Nanobody substitutions against bacterial LafX

LafX target: MSMTGSVQPGTERETRQRQLLGLGRLILQQARAGQWDAVRLTDQRLAQFIGHVRQQPGLWDALAPARDQVRAWHQDAFALCEQETRQRKQEWQSLSDKREGLQAYDEAQEWA

Starting nanobody (numbered sequentially along the chain): EVQLVESGGGLVQAGGSLRLSCVASGIISSDSLLAWYRQPPGNERDWVATIVDGVTAYADSVKGRFTVSRDNAKNTLYLQMNSLEPEDTATYYCWDFDDYIWGQGTLVTVSS

All structures here are computer models, and the effects on binding are predictions made from them, not measurements.

1. The starting nanobody, the initial running best, receives p.Asp53Ile, p.Phe97Trp and p.Tyr100Phe. Predicted binding is much weaker, and the mutant is dropped. In CDR3, Phe97 originally rests against target Gln19 and Leu23, and Tyr100 against target Arg18 and Gln19, while CDR2 Asp53 is peripheral. The mutant has no reliable placement, so keeping the CDR3 side chains aromatic is not enough in this combination.

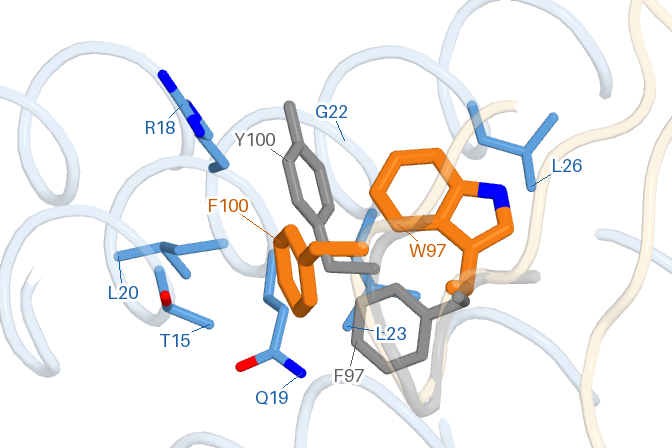
Nanobody p.Phe97Trp and p.Tyr100Phe on the earlier pose near target Arg18, Gln19 and Leu23, with old side chains gray, new ones orange and target residues blue. The close-ups each come from a single predicted structure, whose polar contacts are dashed; the discussion ignores those that don't recur across predictions.

2. Combining p.Phe97Tyr, p.Asp98Thr and p.Tyr100Arg is predicted to be severely damaging. No dependable complex emerges. Threonine cannot replace the salt bridge from nanobody Asp98 to target Arg45, and the new arginine may be repelled by target Arg18.

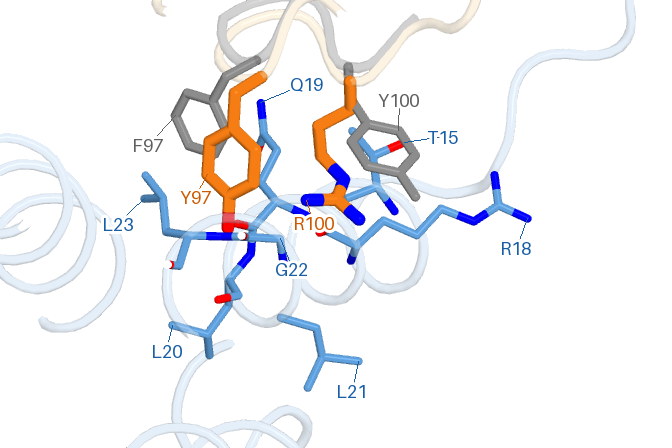
Nanobody p.Phe97Tyr and p.Tyr100Arg overlaid on the earlier pose, with target Arg18, Gln19 and Leu23.

3. With p.Ser32Trp, p.Asp98Gln and p.Tyr100Leu, predicted binding is far weaker. The mutant's position on LafX is uncertain. Glutamine removes the charge that pairs with target Arg45, tryptophan adds bulk where CDR1 Ser32 only grazes that arginine, and leucine replaces the ring beside target Arg18. Any of these could contribute.

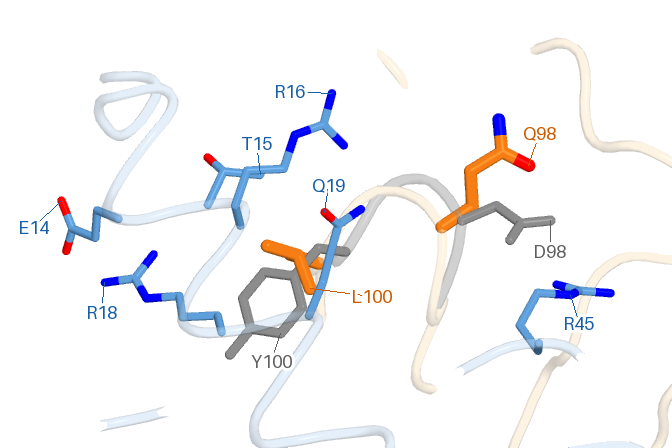
Nanobody p.Tyr100Leu and p.Asp98Gln on the earlier pose, beside target Arg18, Gln19 and Arg45.

4. The CDR1 pair p.Asp31Glu and p.Leu33Asn is predicted to be highly damaging. Nanobody Asp31 makes a backbone hydrogen bond with target Arg45, which glutamate could in principle keep. Leu33 touches target Leu26, a poor partner for a polar amide, making it the likelier suspect, though the mutant yields no trustworthy pose to check.

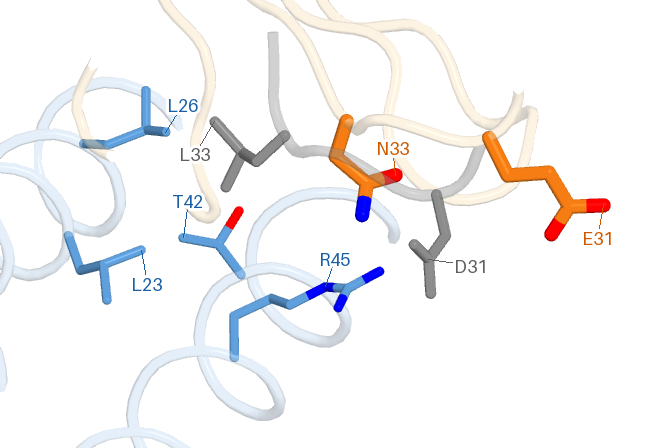
Nanobody p.Leu33Asn and p.Asp31Glu with target Leu23, Leu26, Thr42 and Arg45.

5. Predicted binding is much weaker with p.Val52Arg and p.Trp95Phe. CDR2 Val52 normally meets target Leu41, and CDR3 Trp95 lies over target Gly22, where the absent side chain leaves room for a broad ring. The mutant cannot be placed reliably, perhaps because a long, charged residue suits the leucine poorly or the smaller ring covers less helix.

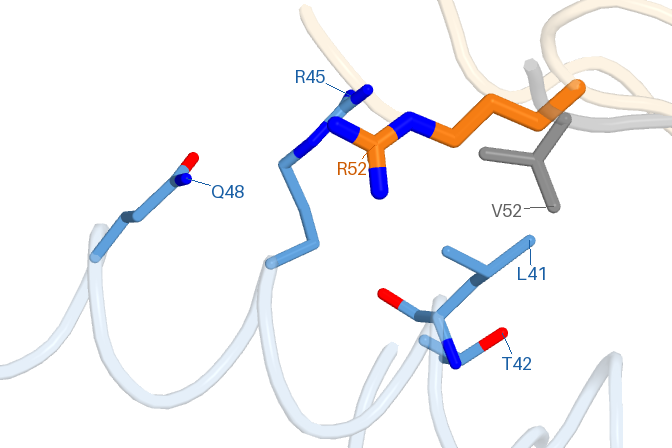
Nanobody p.Val52Arg superimposed on the earlier pose, near target Leu41, Thr42 and Arg45.

6. The set p.Ser32Ala, p.Asp53Tyr and p.Tyr100Asp is predicted to be advantageous, and this mutant becomes the running best. Its new side chains do little directly: Ala32 still grazes target Arg45, Tyr53 has no lasting partner, and Asp100 only brushes target Arg18, although their charges are complementary. The pose shifts, however. Nanobody Asp31 gains a salt bridge to target Arg45, Leu33 moves from target Leu26 toward Arg45, and framework Trp47 trades target Leu26 and Gln29 for Gln35. No individual substitution can take the credit.

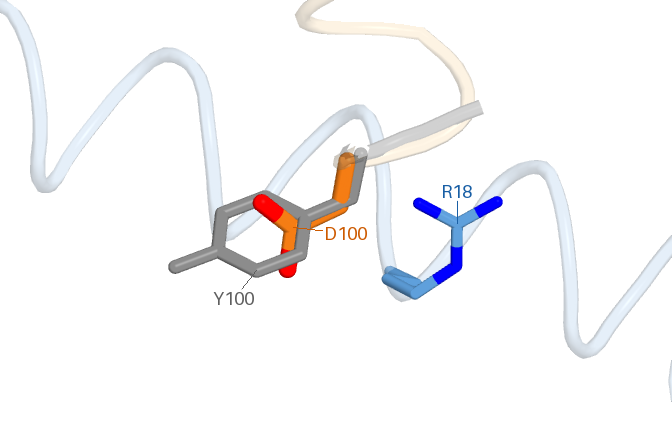
Nanobody p.Tyr100Asp beside target Arg18, with the old binder overlaid on the new pose.

7. Adding p.Ala57Ser, p.Phe97Met and p.Asp99Asn to the new running best makes predicted binding far weaker. Beforehand, nanobody Ala57 meets target Asp37 and Leu41, Phe97 spans target Gln19, Gly22, Leu23 and Leu26, and Asp99 skims target Arg18. No credible pose remains. Flexible methionine may cover that stretch of helix less well than a ring.

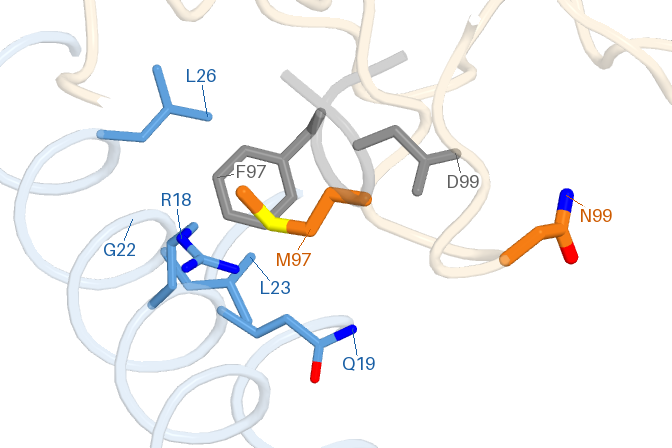
Nanobody p.Phe97Met and p.Asp99Asn with target Arg18, Gln19, Leu23 and Leu26.

8. Together, p.Ala32Arg, p.Leu33Phe and p.Asp98Thr are predicted to be very damaging. The modelled complex is unreliable, but all three sites lie near target Arg45. The mutant brings a like charge toward it, enlarges the leucine that touches it and target Thr42, and removes the salt-bridging aspartate.

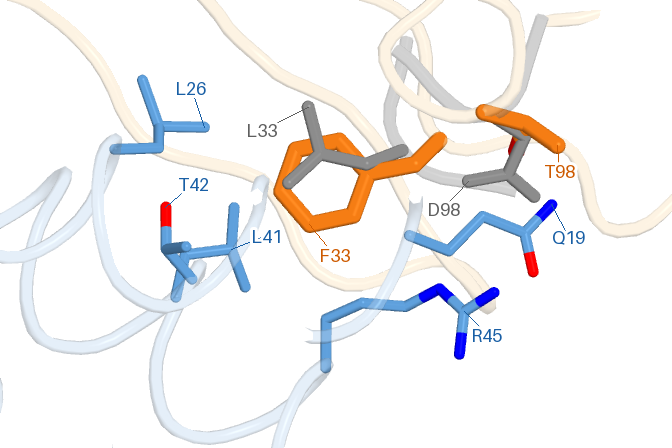
Nanobody p.Leu33Phe and p.Asp98Thr on the earlier pose, near target Gln19, Thr42 and Arg45.

9. For p.Val52Ile with p.Phe97Gln, predicted binding is much weaker. Isoleucine adds a little bulk against target Leu41 and Arg45, while glutamine puts a polar group where the ring meets target Leu23 and Leu26. The latter is the greater chemical change, but with no convincing pose the cause stays open.

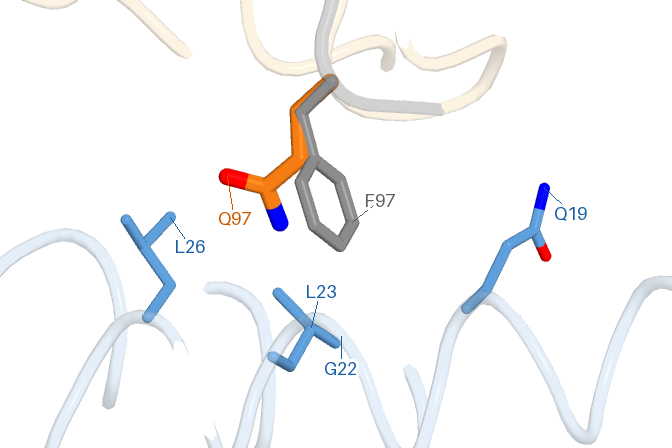
Nanobody p.Phe97Gln overlaid on the earlier pose, with target Gln19, Gly22, Leu23 and Leu26.

10. A mutant carrying p.Ala32Val and p.Phe97Leu has far weaker predicted binding. It adopts a different pose, in which Val32 has no persistent contact and Leu97 sits against target Leu26 and Gln29, away from Gln19, Gly22 and Leu23. Hydrophobicity alone may be insufficient at nanobody position 97, although the valine could also be responsible.

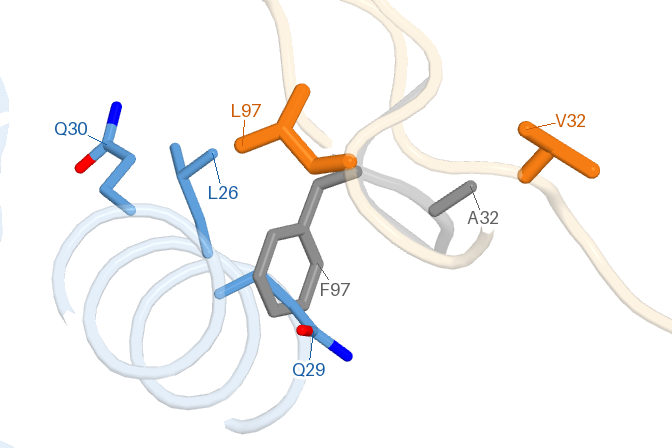
Nanobody p.Phe97Leu and p.Ala32Val, with the old binder overlaid on the new pose and target Leu26, Gln29 and Gln30 drawn.

11. The combination of p.Ile51Arg, p.Val52Phe and p.Asp98Trp is predicted to be severely damaging. Nanobody Ile51 only skims target Leu41, whereas Val52 rests against it. Larger replacements could crowd that helix, and tryptophan forfeits the salt bridge to target Arg45. The modelling settles on no clear arrangement.

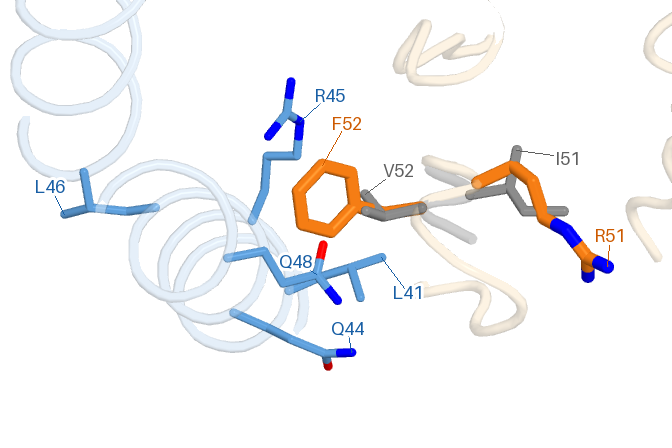
Nanobody p.Val52Phe and p.Ile51Arg on the earlier pose, beside target Leu41, Gln44 and Arg45.

12. Predicted binding is much weaker after p.Leu33Thr and p.Asp98Asn. Threonine shortens the side chain reaching target Thr42 and Arg45, and asparagine keeps aspartate's shape without its charge. The absence of a dependable pose fits a need for that charge, without separating it from the loss of leucine.

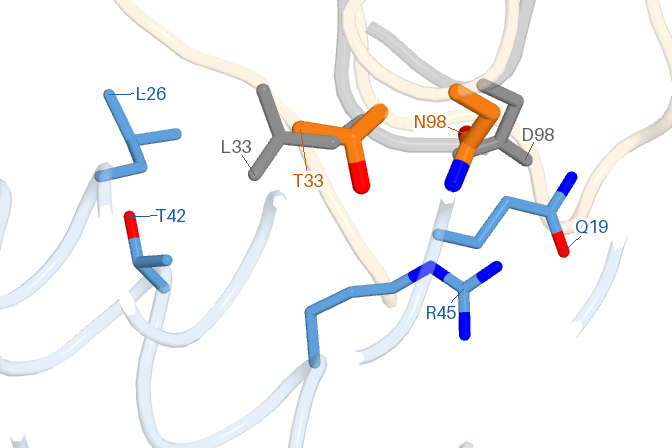
Nanobody p.Leu33Thr and p.Asp98Asn superimposed on the earlier pose, with target Gln19, Thr42 and Arg45.

13. With p.Tyr53Ser and p.Asp99Thr, predicted binding is much stronger, and the mutant takes over as the running best. Nanobody position 53 has no stable target contact before or after, and position 99 merely goes from brushing target Arg18 to brushing Gln19, so these contacts do not explain the gain. The pose shifts: nanobody Leu33 returns from target Arg45 to Leu26, Trp47 leaves target Gln35 to recover Leu26 and Gln29, and the Asp31 salt bridge disappears. Nanobody Asp100 now forms a salt bridge with target Arg18. The benefit may therefore come from how the whole nanobody sits.

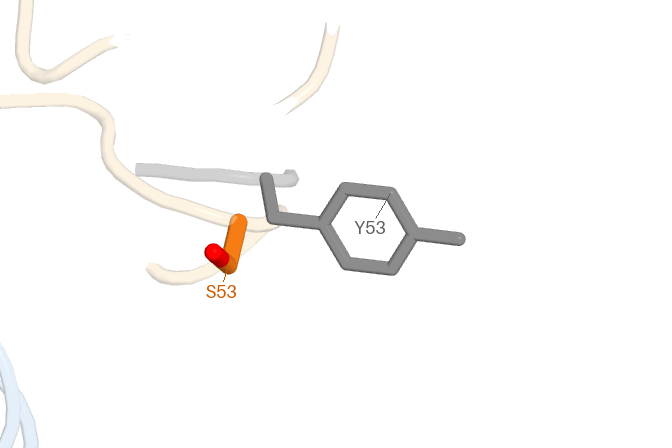
Nanobody p.Tyr53Ser, with the old binder overlaid on the new pose and no target residue near enough to draw.

14. On this background, p.Val55Leu and p.Ala59Tyr are predicted to be highly damaging. CDR2 Leu55 keeps valine's contacts with target Asp37 and Leu41 and adds Ala38, and nanobody Leu33 regains target Arg45. However, Tyr59 loses alanine's light touch on target Ala33, and framework Asp60 also parts from that residue. Extra bulk may disturb the fit at this edge, though the contacts hardly account for so large a drop.

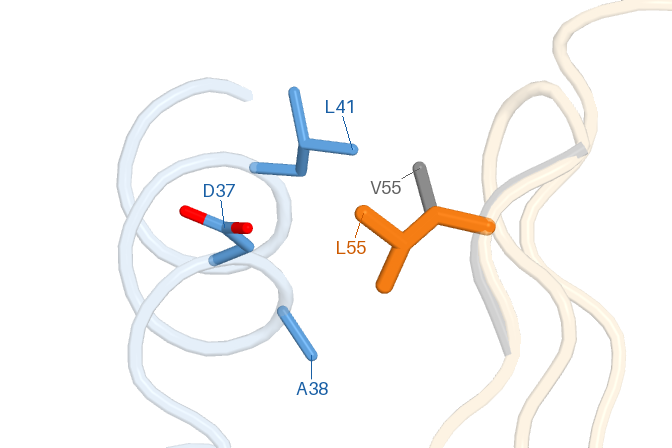
Nanobody p.Val55Leu with target Asp37, Ala38 and Leu41.

15. Predicted binding is weaker with p.Ala57Ser and p.Phe97Met, so the running best stands. Nanobody Ser57 stays against target Gln35 and adds a hydrogen bond to target Gln30. Met97 retains the backbone hydrogen bond to target Gln19 and contact with Leu23 and Arg45, but loses the ring's packing against Gln19 and Phe49. That loss plausibly outweighs the new bond. The same pair fares worse in mutant 7, but on another background and with an additional substitution.

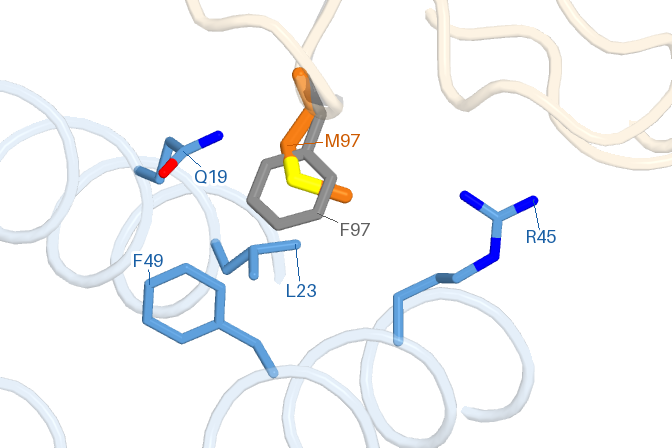
Nanobody p.Phe97Met with target Gln19, Leu23, Arg45 and Phe49.

16. Within CDR3, p.Trp95His, p.Phe97Tyr and p.Asp100Ser are together predicted to be very damaging. Histidine offers less surface over target Gly22, tyrosine brings a hydroxyl to the site by target Leu23 and Phe49, and serine cannot form a salt bridge with target Arg18. No reliable pose is available to distinguish these effects.

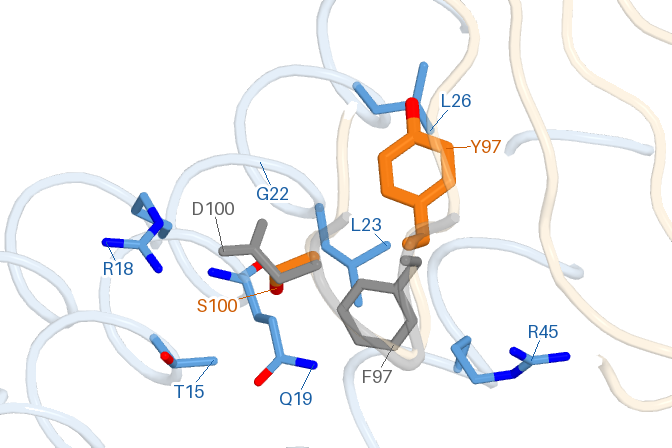
Nanobody p.Phe97Tyr and p.Asp100Ser on the earlier pose, near target Arg18, Gln19, Leu23 and Arg45.

17. Introducing p.Val52Ile, p.Phe97Met and p.Asp100Tyr leaves predicted binding far weaker, and the mutant is discarded. Its placement is unresolved. Methionine is compatible with a pose in mutant 15, as is Tyr100 in the starting nanobody. Losing both the ring at 97 and the salt bridge to target Arg18 may be too much, or the isoleucine may crowd target Leu41.

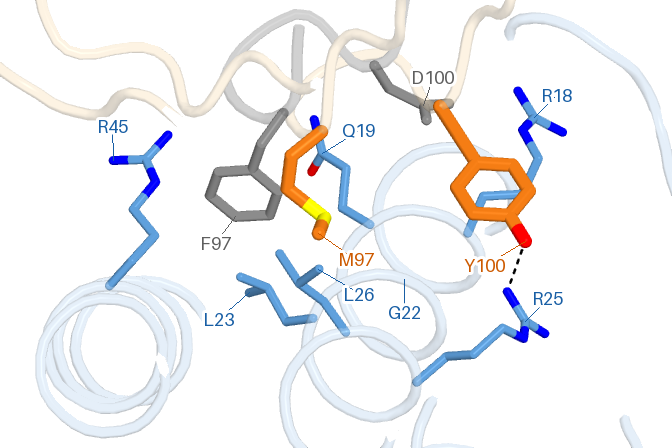
Nanobody p.Phe97Met and p.Asp100Tyr with target Arg18, Gln19, Leu23 and Arg45.

The best design overall is mutant 13, which differs from the start by p.Ser32Ala, p.Asp53Ser, p.Asp99Thr and p.Tyr100Asp. Its predicted binding is much stronger than the starting nanobody's, and its interface is modelled with confidence.

Final nanobody: EVQLVESGGGLVQAGGSLRLSCVASGIISSDALLAWYRQPPGNERDWVATIVSGVTAYADSVKGRFTVSRDNAKNTLYLQMNSLEPEDTATYYCWDFDTDIWGQGTLVTVSS

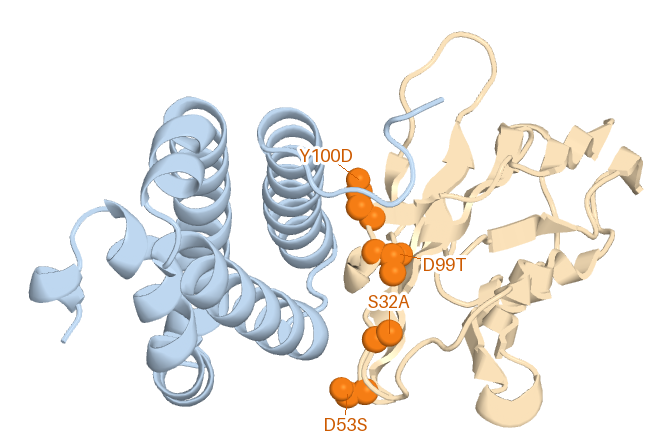
The whole final complex, with LafX pale blue, the nanobody pale orange and side chains that differ from the start as orange spheres.

The predictions favor a nanobody that covers LafX's helical face with nonpolar side chains and meets its arginines with acids. In CDR3, that means Trp95 over target Gly22, Phe97 against target Gln19, Leu23, Arg45 and Phe49, and Asp98 and Asp100 paired with target Arg45 and Arg18, respectively. Nanobody Leu33 and Trp47 cover target Leu26, and compact valines at 52 and 55 meet target Leu41. Hydrogen bonds from framework Asp46 and Lys63 to target Gln29 and the Ala33 backbone support the edge.

The predictions disfavor mutants that replace Phe97, Trp95 or Leu33, neutralize Asp98, enlarge the valines or put positive charge near the target's arginines. Every mutant carries several substitutions, so these preferences are inferences. Both predicted gains involve peripheral positions and a shifted pose, which suggests preserving the central side chains while varying their surroundings.